Target: ribonuclease P protein component, from Verrucomicrobiota.

Target sequence: MERPLPERLTTRLKPAQPLRLTHRQRILRSAEFAHLKETGQRKVRGCLIANWQLKPSAKISRLGVITSKRIGKAHDRNRARRLLRESFRHLQHALVTPVDIILIARKSILNKRQPEVALDLIRILKEHSMLEGEEK

Starting minibinder sequence: GNYIIEQIFEYDGYEAEGELFVEVSEDVSLEETIEDAIDQLEDVMEEAIGMFAFALGVEDDEEAEQEIRDEIEEQYRDAVEIIEEYLEALNQ

This is the structural model for those sequences.
Amino acid sequence: MERPLPERLTTRLKPAQPLRLTHRQRILRSAEFAHLKETGQRKVRGCLIANWQLKPSAKISRLGVITSKRIGKAHDRNRARRLLRESFRHLQHALVTPVDIILIARKSILNKRQPEVALDLIRILKEHSMLEGEEK
Amino acid sequence: GNYIIEQIFEYDGYEAEGELFVEVSEDVSLEETIEDAIDQLEDVMEEAIGMFAFALGVEDDEEAEQEIRDEIEEQYRDAVEIIEEYLEALNQ
């Protein structure tokens, strides 16, 4: 008989699913975060805050997602992070240049669905000419 | 089989989530599987430390970053124990 696996709140085991960005799409170094803060751009739109730096020499974009515990319960925070990651996952292929980007959830994200969250991100990216506007 | 281990790090009211991708098979020893998972966890830990420093606006403050690191490394050590338990159970 197999023993049941322990249940833990902060460390969870799941069968793999190809729904998330790879670890290669993570900003891994503290110096890169400092550089992003110093030389990147920042914008607040609707339910999110974006901080980003264009990386024209990179092959892929990288994403960081931050949530505050104040925005809601654990389920709400997990949903907020999923909404932000999913929005970027869909839009990254339309970027004219790879980016390093940090998305921070604001409390209003709890009242929004995926298309509305994506729209807030789209507005930032278009306002800064980061999206391919139409077919080439 | 293929598995994801989700780890949530916490600091000062913020959360950062990382994922480890683990393959458990007869072709790789349990020790190698654990070592690979721990290597990934270290990467996730370093990312979280950076994100917390960024959220708090202390990216250039070595003392503040060290305080973050000290607390996150404690969470890292706890996670190592849990991950070893998961992988040992899956290996049986």

All structures and binding outcomes here were predicted by computation, and none were measured.

## Design 1: M51V

Against the running best, initially the starting sequence, M51V lost on predicted affinity. M51, on the binder's first helix, had rested against target F33, G64 and I66. The variant gave no reliable pose; short, branched valine probably could not fill this hydrophobic patch.

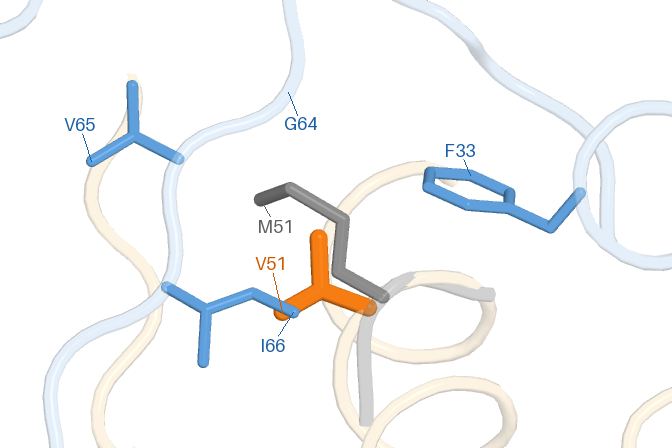
M51V, with the old side chain gray, the new one orange, and target F33, G64, V65 and I66 blue. Here and below, any dashes link polar atoms that lie close in one sampled model; the discussion ignores those that don't recur across predictions.

## Design 2: E15Y

Under E15Y, interaction with the target was predicted to be strongly disfavoured. E15, on the binder's third strand, had paired backbones with target T67 and formed salt bridges with target R77 and R81. No dependable complex emerged, plausibly because bulky, neutral tyrosine could not complement those arginines.

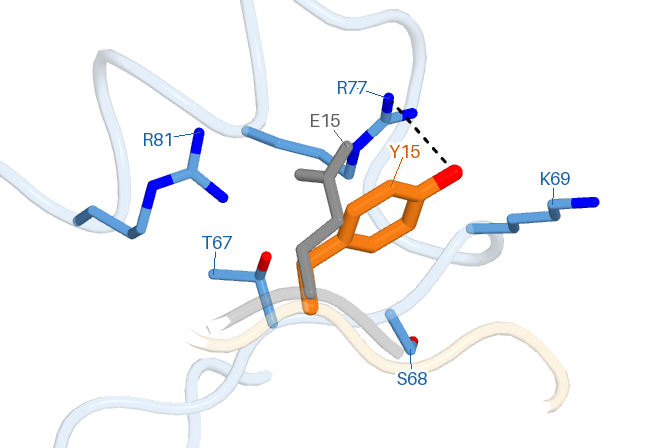
E15Y beside target T67, K69, R77 and R81.

## Design 3: E15Q

Variant E15Q was annotated as sharply affinity-lowering in the prediction. Glutamine kept roughly the size of glutamate and could still hydrogen-bond, yet the binder again could not be placed with confidence. Together with E15Y, this suggested that target R77 and R81 needed a negatively charged partner.

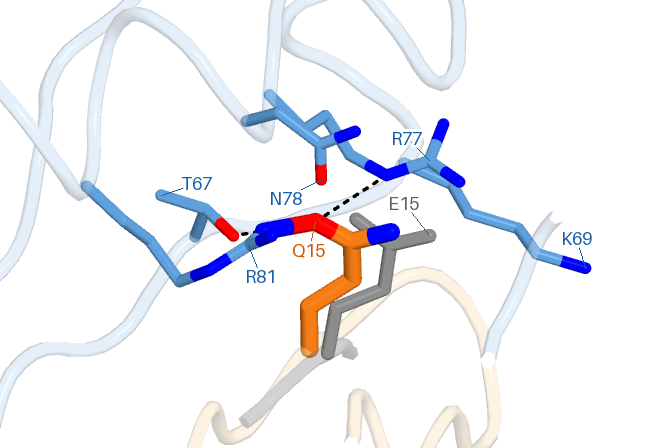
E15Q beside target T67, R77, N78 and R81.

## Design 4: L90A

The binder was altered by L90A, and its modelled grip stayed about as it was. Shortening this second-helix residue removed its contact with target L13, while binder I8 and F54 gained contacts with target R81 and K37, respectively. The leucine appeared dispensable, but the edit was not kept.

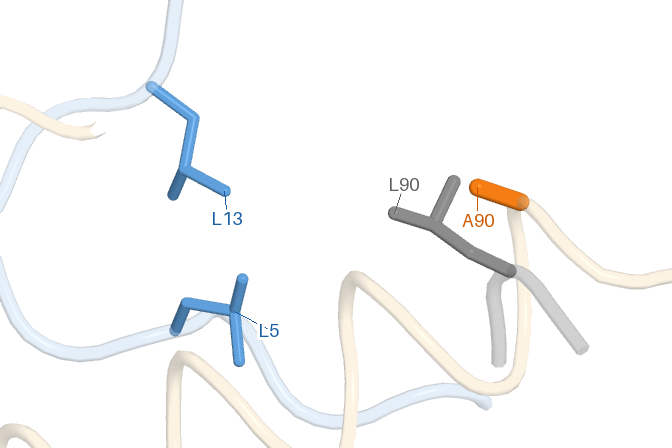
L90A near target L5 and L13.

## Design 5: F54Y

Against the running best, F54Y lost on computed affinity. First-helix F54 had nestled among target L36, K37, N51 and I102. Tyrosine added a hydrogen bond to N51 but lost touch with L36. The new bond probably did not repay the cost of fitting a hydroxyl into a largely nonpolar site.

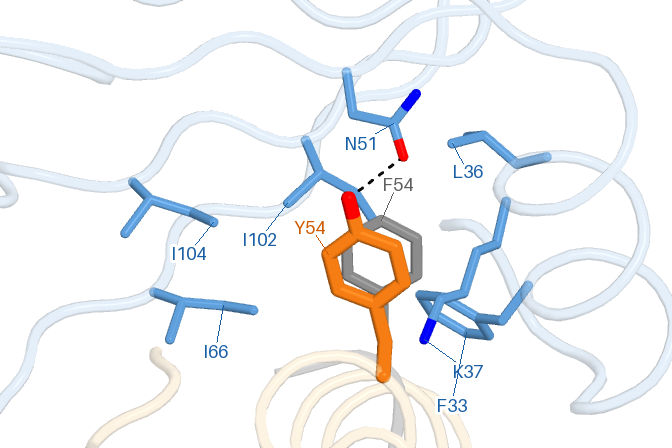
F54Y among target L36, K37, N51 and I102.

## Design 6: E17D+F54Q+E59L

Under E17D+F54Q+E59L, binding was expected to be heavily disfavoured. Binder loop residues E17 and E59 had formed salt bridges with target R81 and K37, respectively. The edits shortened the first acid, removed the second and replaced the binder's F54 ring with a polar amide. No credible pose remained, and their effects could not be separated.

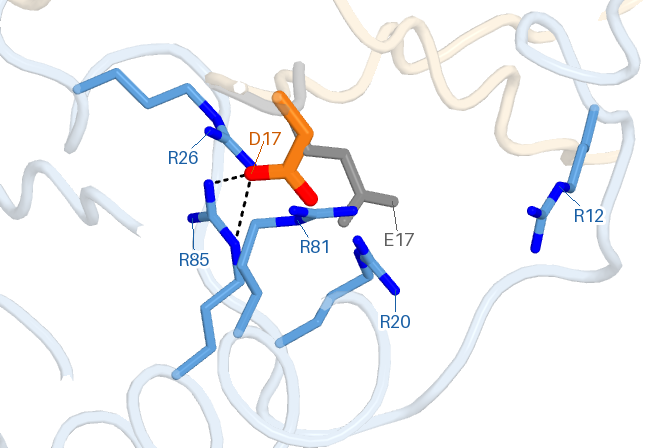
E17D near target R26, R81 and R85.

## Design 7: Y86W

Variant Y86W was predicted to be roughly affinity-preserving and was not retained. On the second helix, tryptophan kept tyrosine's contacts with target P6, T11 and L13, added L5 and R12, and hydrogen-bonded to the backbone of P6 instead of T11. Binder L90 shifted from target L13 to L5. The larger ring seemed to rearrange the packing without improving it.

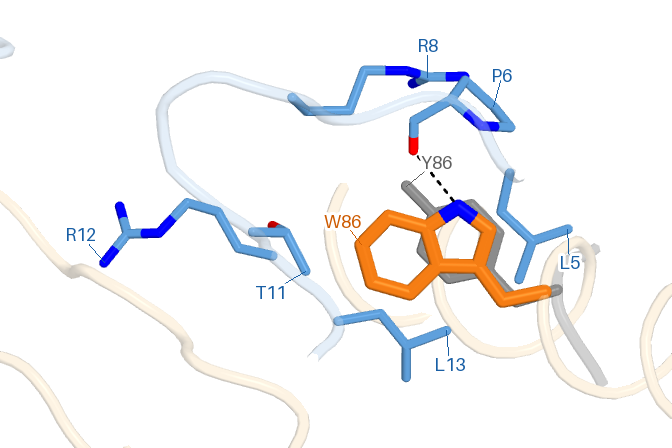
Y86W among target L5, P6, T11, R12 and L13.

## Design 8: Q7N+E59D+E85L

The binder was altered by Q7N+E59D+E85L, and its predicted grip loosened greatly. First-strand Q7 had hydrogen-bonded to target T11, binder E59 had paired with target K37, and second-helix E85 had lacked a consistent partner. The shorter side chains at 7 and 59 may have fallen out of reach, but the pose was uncertain and no edit was isolated.

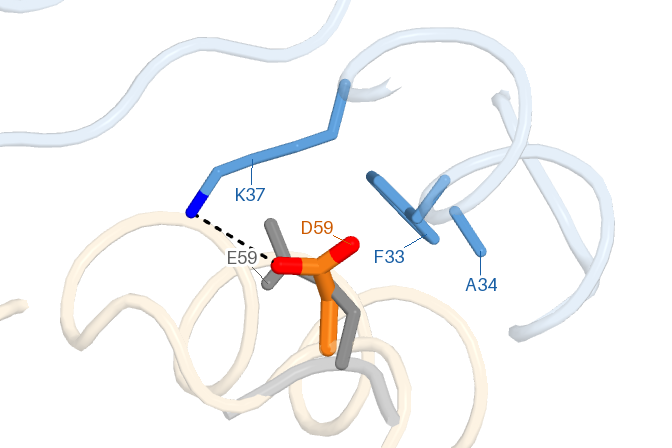
E59D beside target F33, A34 and K37.

## Design 9: I82M

Against the running best, I82M roughly tied on predicted affinity and was set aside. Second-helix I82 had touched target R8 and T11, whereas methionine touched only R8. Binder E17 gained a salt bridge with target R85, which perhaps offset the lost packing.

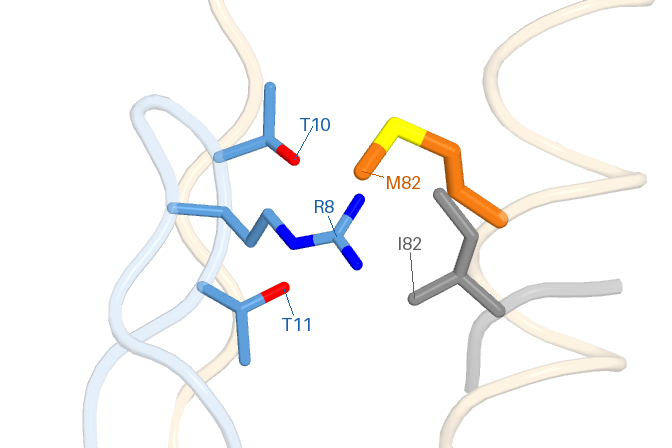
I82M near target R8, T10 and T11.

## Design 10: G18W+F21L+Y86L

Under G18W+F21L+Y86L, the modelled interaction was strongly disfavoured. On the fourth strand, G18 had only grazed target R26, and F21 target L21 and H23. Binder Y86 had hydrogen-bonded to the target's T11 backbone. Tryptophan in place of glycine may have caused crowding, though the combined edits and unreliable pose left the cause open.

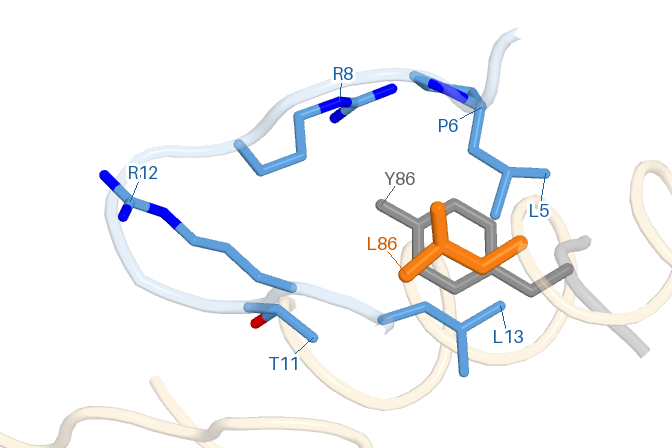
Y86L near target P6, T11 and L13.

## Design 11: I5L+F21I+M51V

Variant I5L+F21I+M51V was computed to be severely affinity-lowering. First-strand I5 had leaned on target L13, while binder F21 had made only marginal contact. No convincing complex formed. M51V, already unfavourable alone, probably weakened packing near target F33, and the larger drop suggested a further cost from the strand edits.

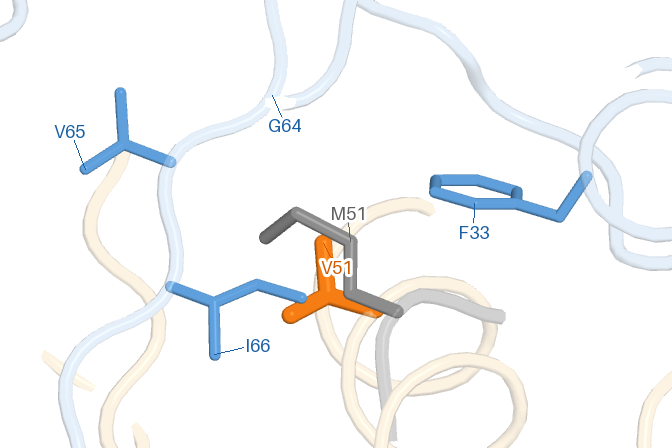
M51V beside target F33, G64, V65 and I66.

## Design 12: E19D

The binder was altered by E19D, leaving its expected grip essentially unchanged. This fourth-strand acid kept its salt bridge with target R20 and added a backbone hydrogen bond with target R26, while binder E6 lost its salt bridge with target R12. Either acid seemed to fit, and the edit was not adopted.

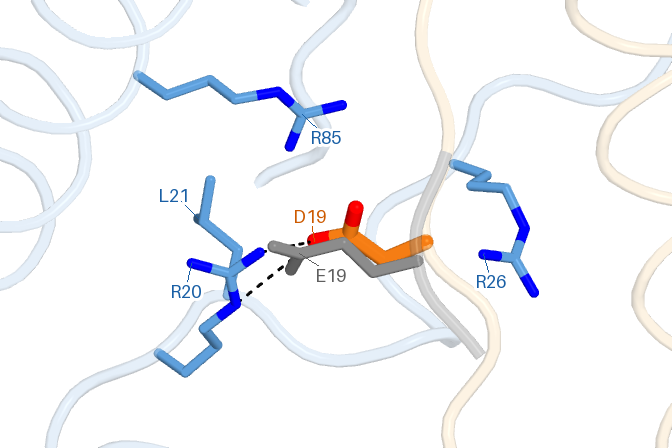
E19D among target R20, L21, R26 and R85.

## Design 13: E6L+E15Q+I83W

Against the running best, E6L+E15Q+I83W lost heavily on predicted affinity. First-strand E6 had formed salt bridges with target R12 and K14, which leucine could not do, and second-helix I83 had merely brushed target T11. The pose was unresolved. E15Q alone had caused a large loss, so the other edits could not be judged.

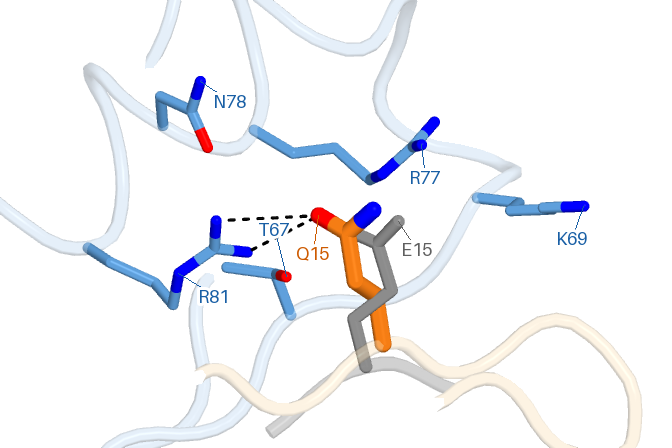
E15Q near target T67, K69, R77 and R81.

## Design 14: E17D+E47Q+Y86L

Under E17D+E47Q+Y86L, interaction with the target was predicted to be favoured, and this became the running best. Binder D17 formed salt bridges with both target R81 and R85, where glutamate had bridged only R81. First-helix Q47 gave up glutamate's salt bridge with target R26 but hydrogen-bonded to the backbones of target I27 and L63, plausibly because an amide can donate hydrogen bonds and a carboxylate cannot.

Binder L86 lost most of tyrosine's contacts, while binder M51 gained packing against target V65 and I102. No single edit could be credited. E17D and Y86L had both appeared in losing combinations, so those losses had not ruled them out.

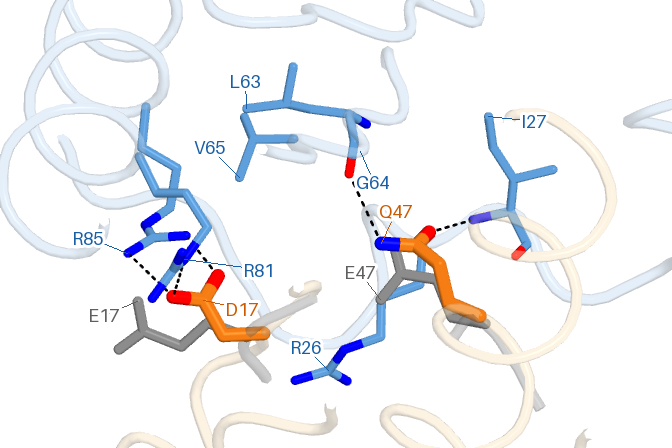
E47Q and E17D with target R26, I27, L63, R81 and R85.

## Design 15: A55V

Variant A55V was annotated as affinity-enhancing in the prediction and was carried forward. In the running best, first-helix A55 had scarcely reached target I66. Valine sat against it, probably filling a small hydrophobic gap. The gain came although binder M51 lost contact with that isoleucine and binder E59 lost its salt bridge with target K37.

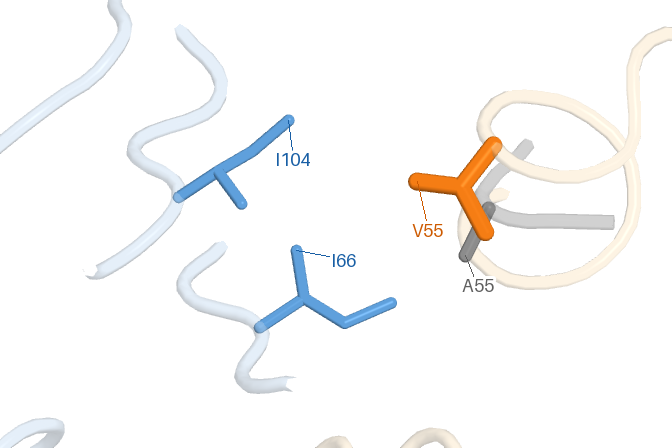
A55V beside target I66 and I104.

## Design 16: A89Y

The binder was altered by A89Y. Its predicted grip tightened, and the edit was kept. Near the end of the second helix, alanine had touched target M1; tyrosine instead lay against target P4 and L5, a nonpolar surface that likely suited its ring. Strand pairing also shifted: binder E6 switched backbone partners from target T10 to R12 and regained a salt bridge with target K14, while binder I8 released target R8. The benefit may therefore have extended beyond local packing.

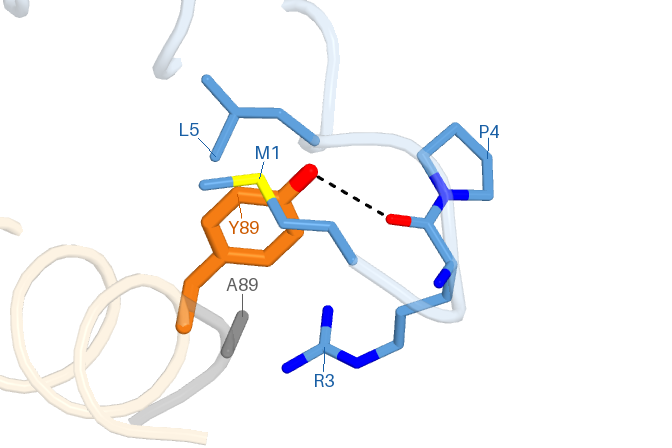
A89Y near target M1, R3, P4 and L5.

## Overall best

The best design carried E17D+E47Q+A55V+Y86L+A89Y. It was predicted to bind far better than the start, with a confidently modelled interface.

Final sequence: GNYIIEQIFEYDGYEADGELFVEVSEDVSLEETIEDAIDQLEDVMEQAIGMFAFVLGVEDDEEAEQEIRDEIEEQYRDAVEIIEELLEYLNQ

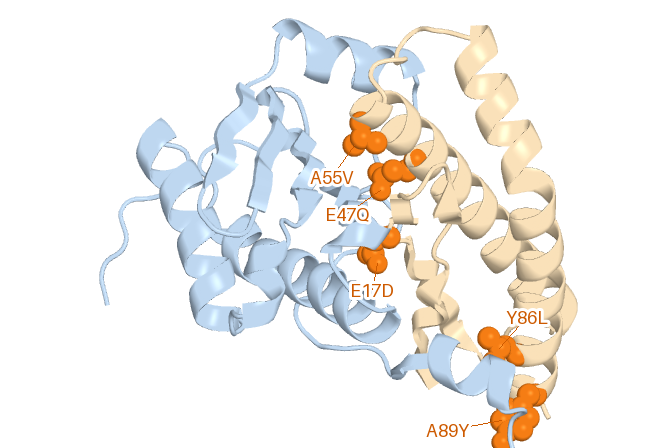
The final complex, with the target pale blue, the binder pale orange and side chains that differ from the start as orange spheres.

## What the target wanted

The predictions favoured a binder that paired backbones with the target, through positions 2, 4 and 6 and positions 13, 15 and 17, and set acids against its basic residues. Binder E15, facing target R77 and R81, was the clearest requirement. Either acid was tolerated at binder position 19, and D17 worked in combination with L86 and a neutral Q47 that bonded to the target backbone.

They also favoured nonpolar packing from the first helix: a long methionine at 51, phenylalanine at 54 and valine at 55, covering the patch around target F33, I66 and I102. On the second helix, tyrosine at 89 suited target P4 and L5, while binder positions 82, 86 and 90 were more forgiving.

The edits to avoid, by these predictions, were neutralising binder E15, shortening M51 to valine and adding polarity at F54.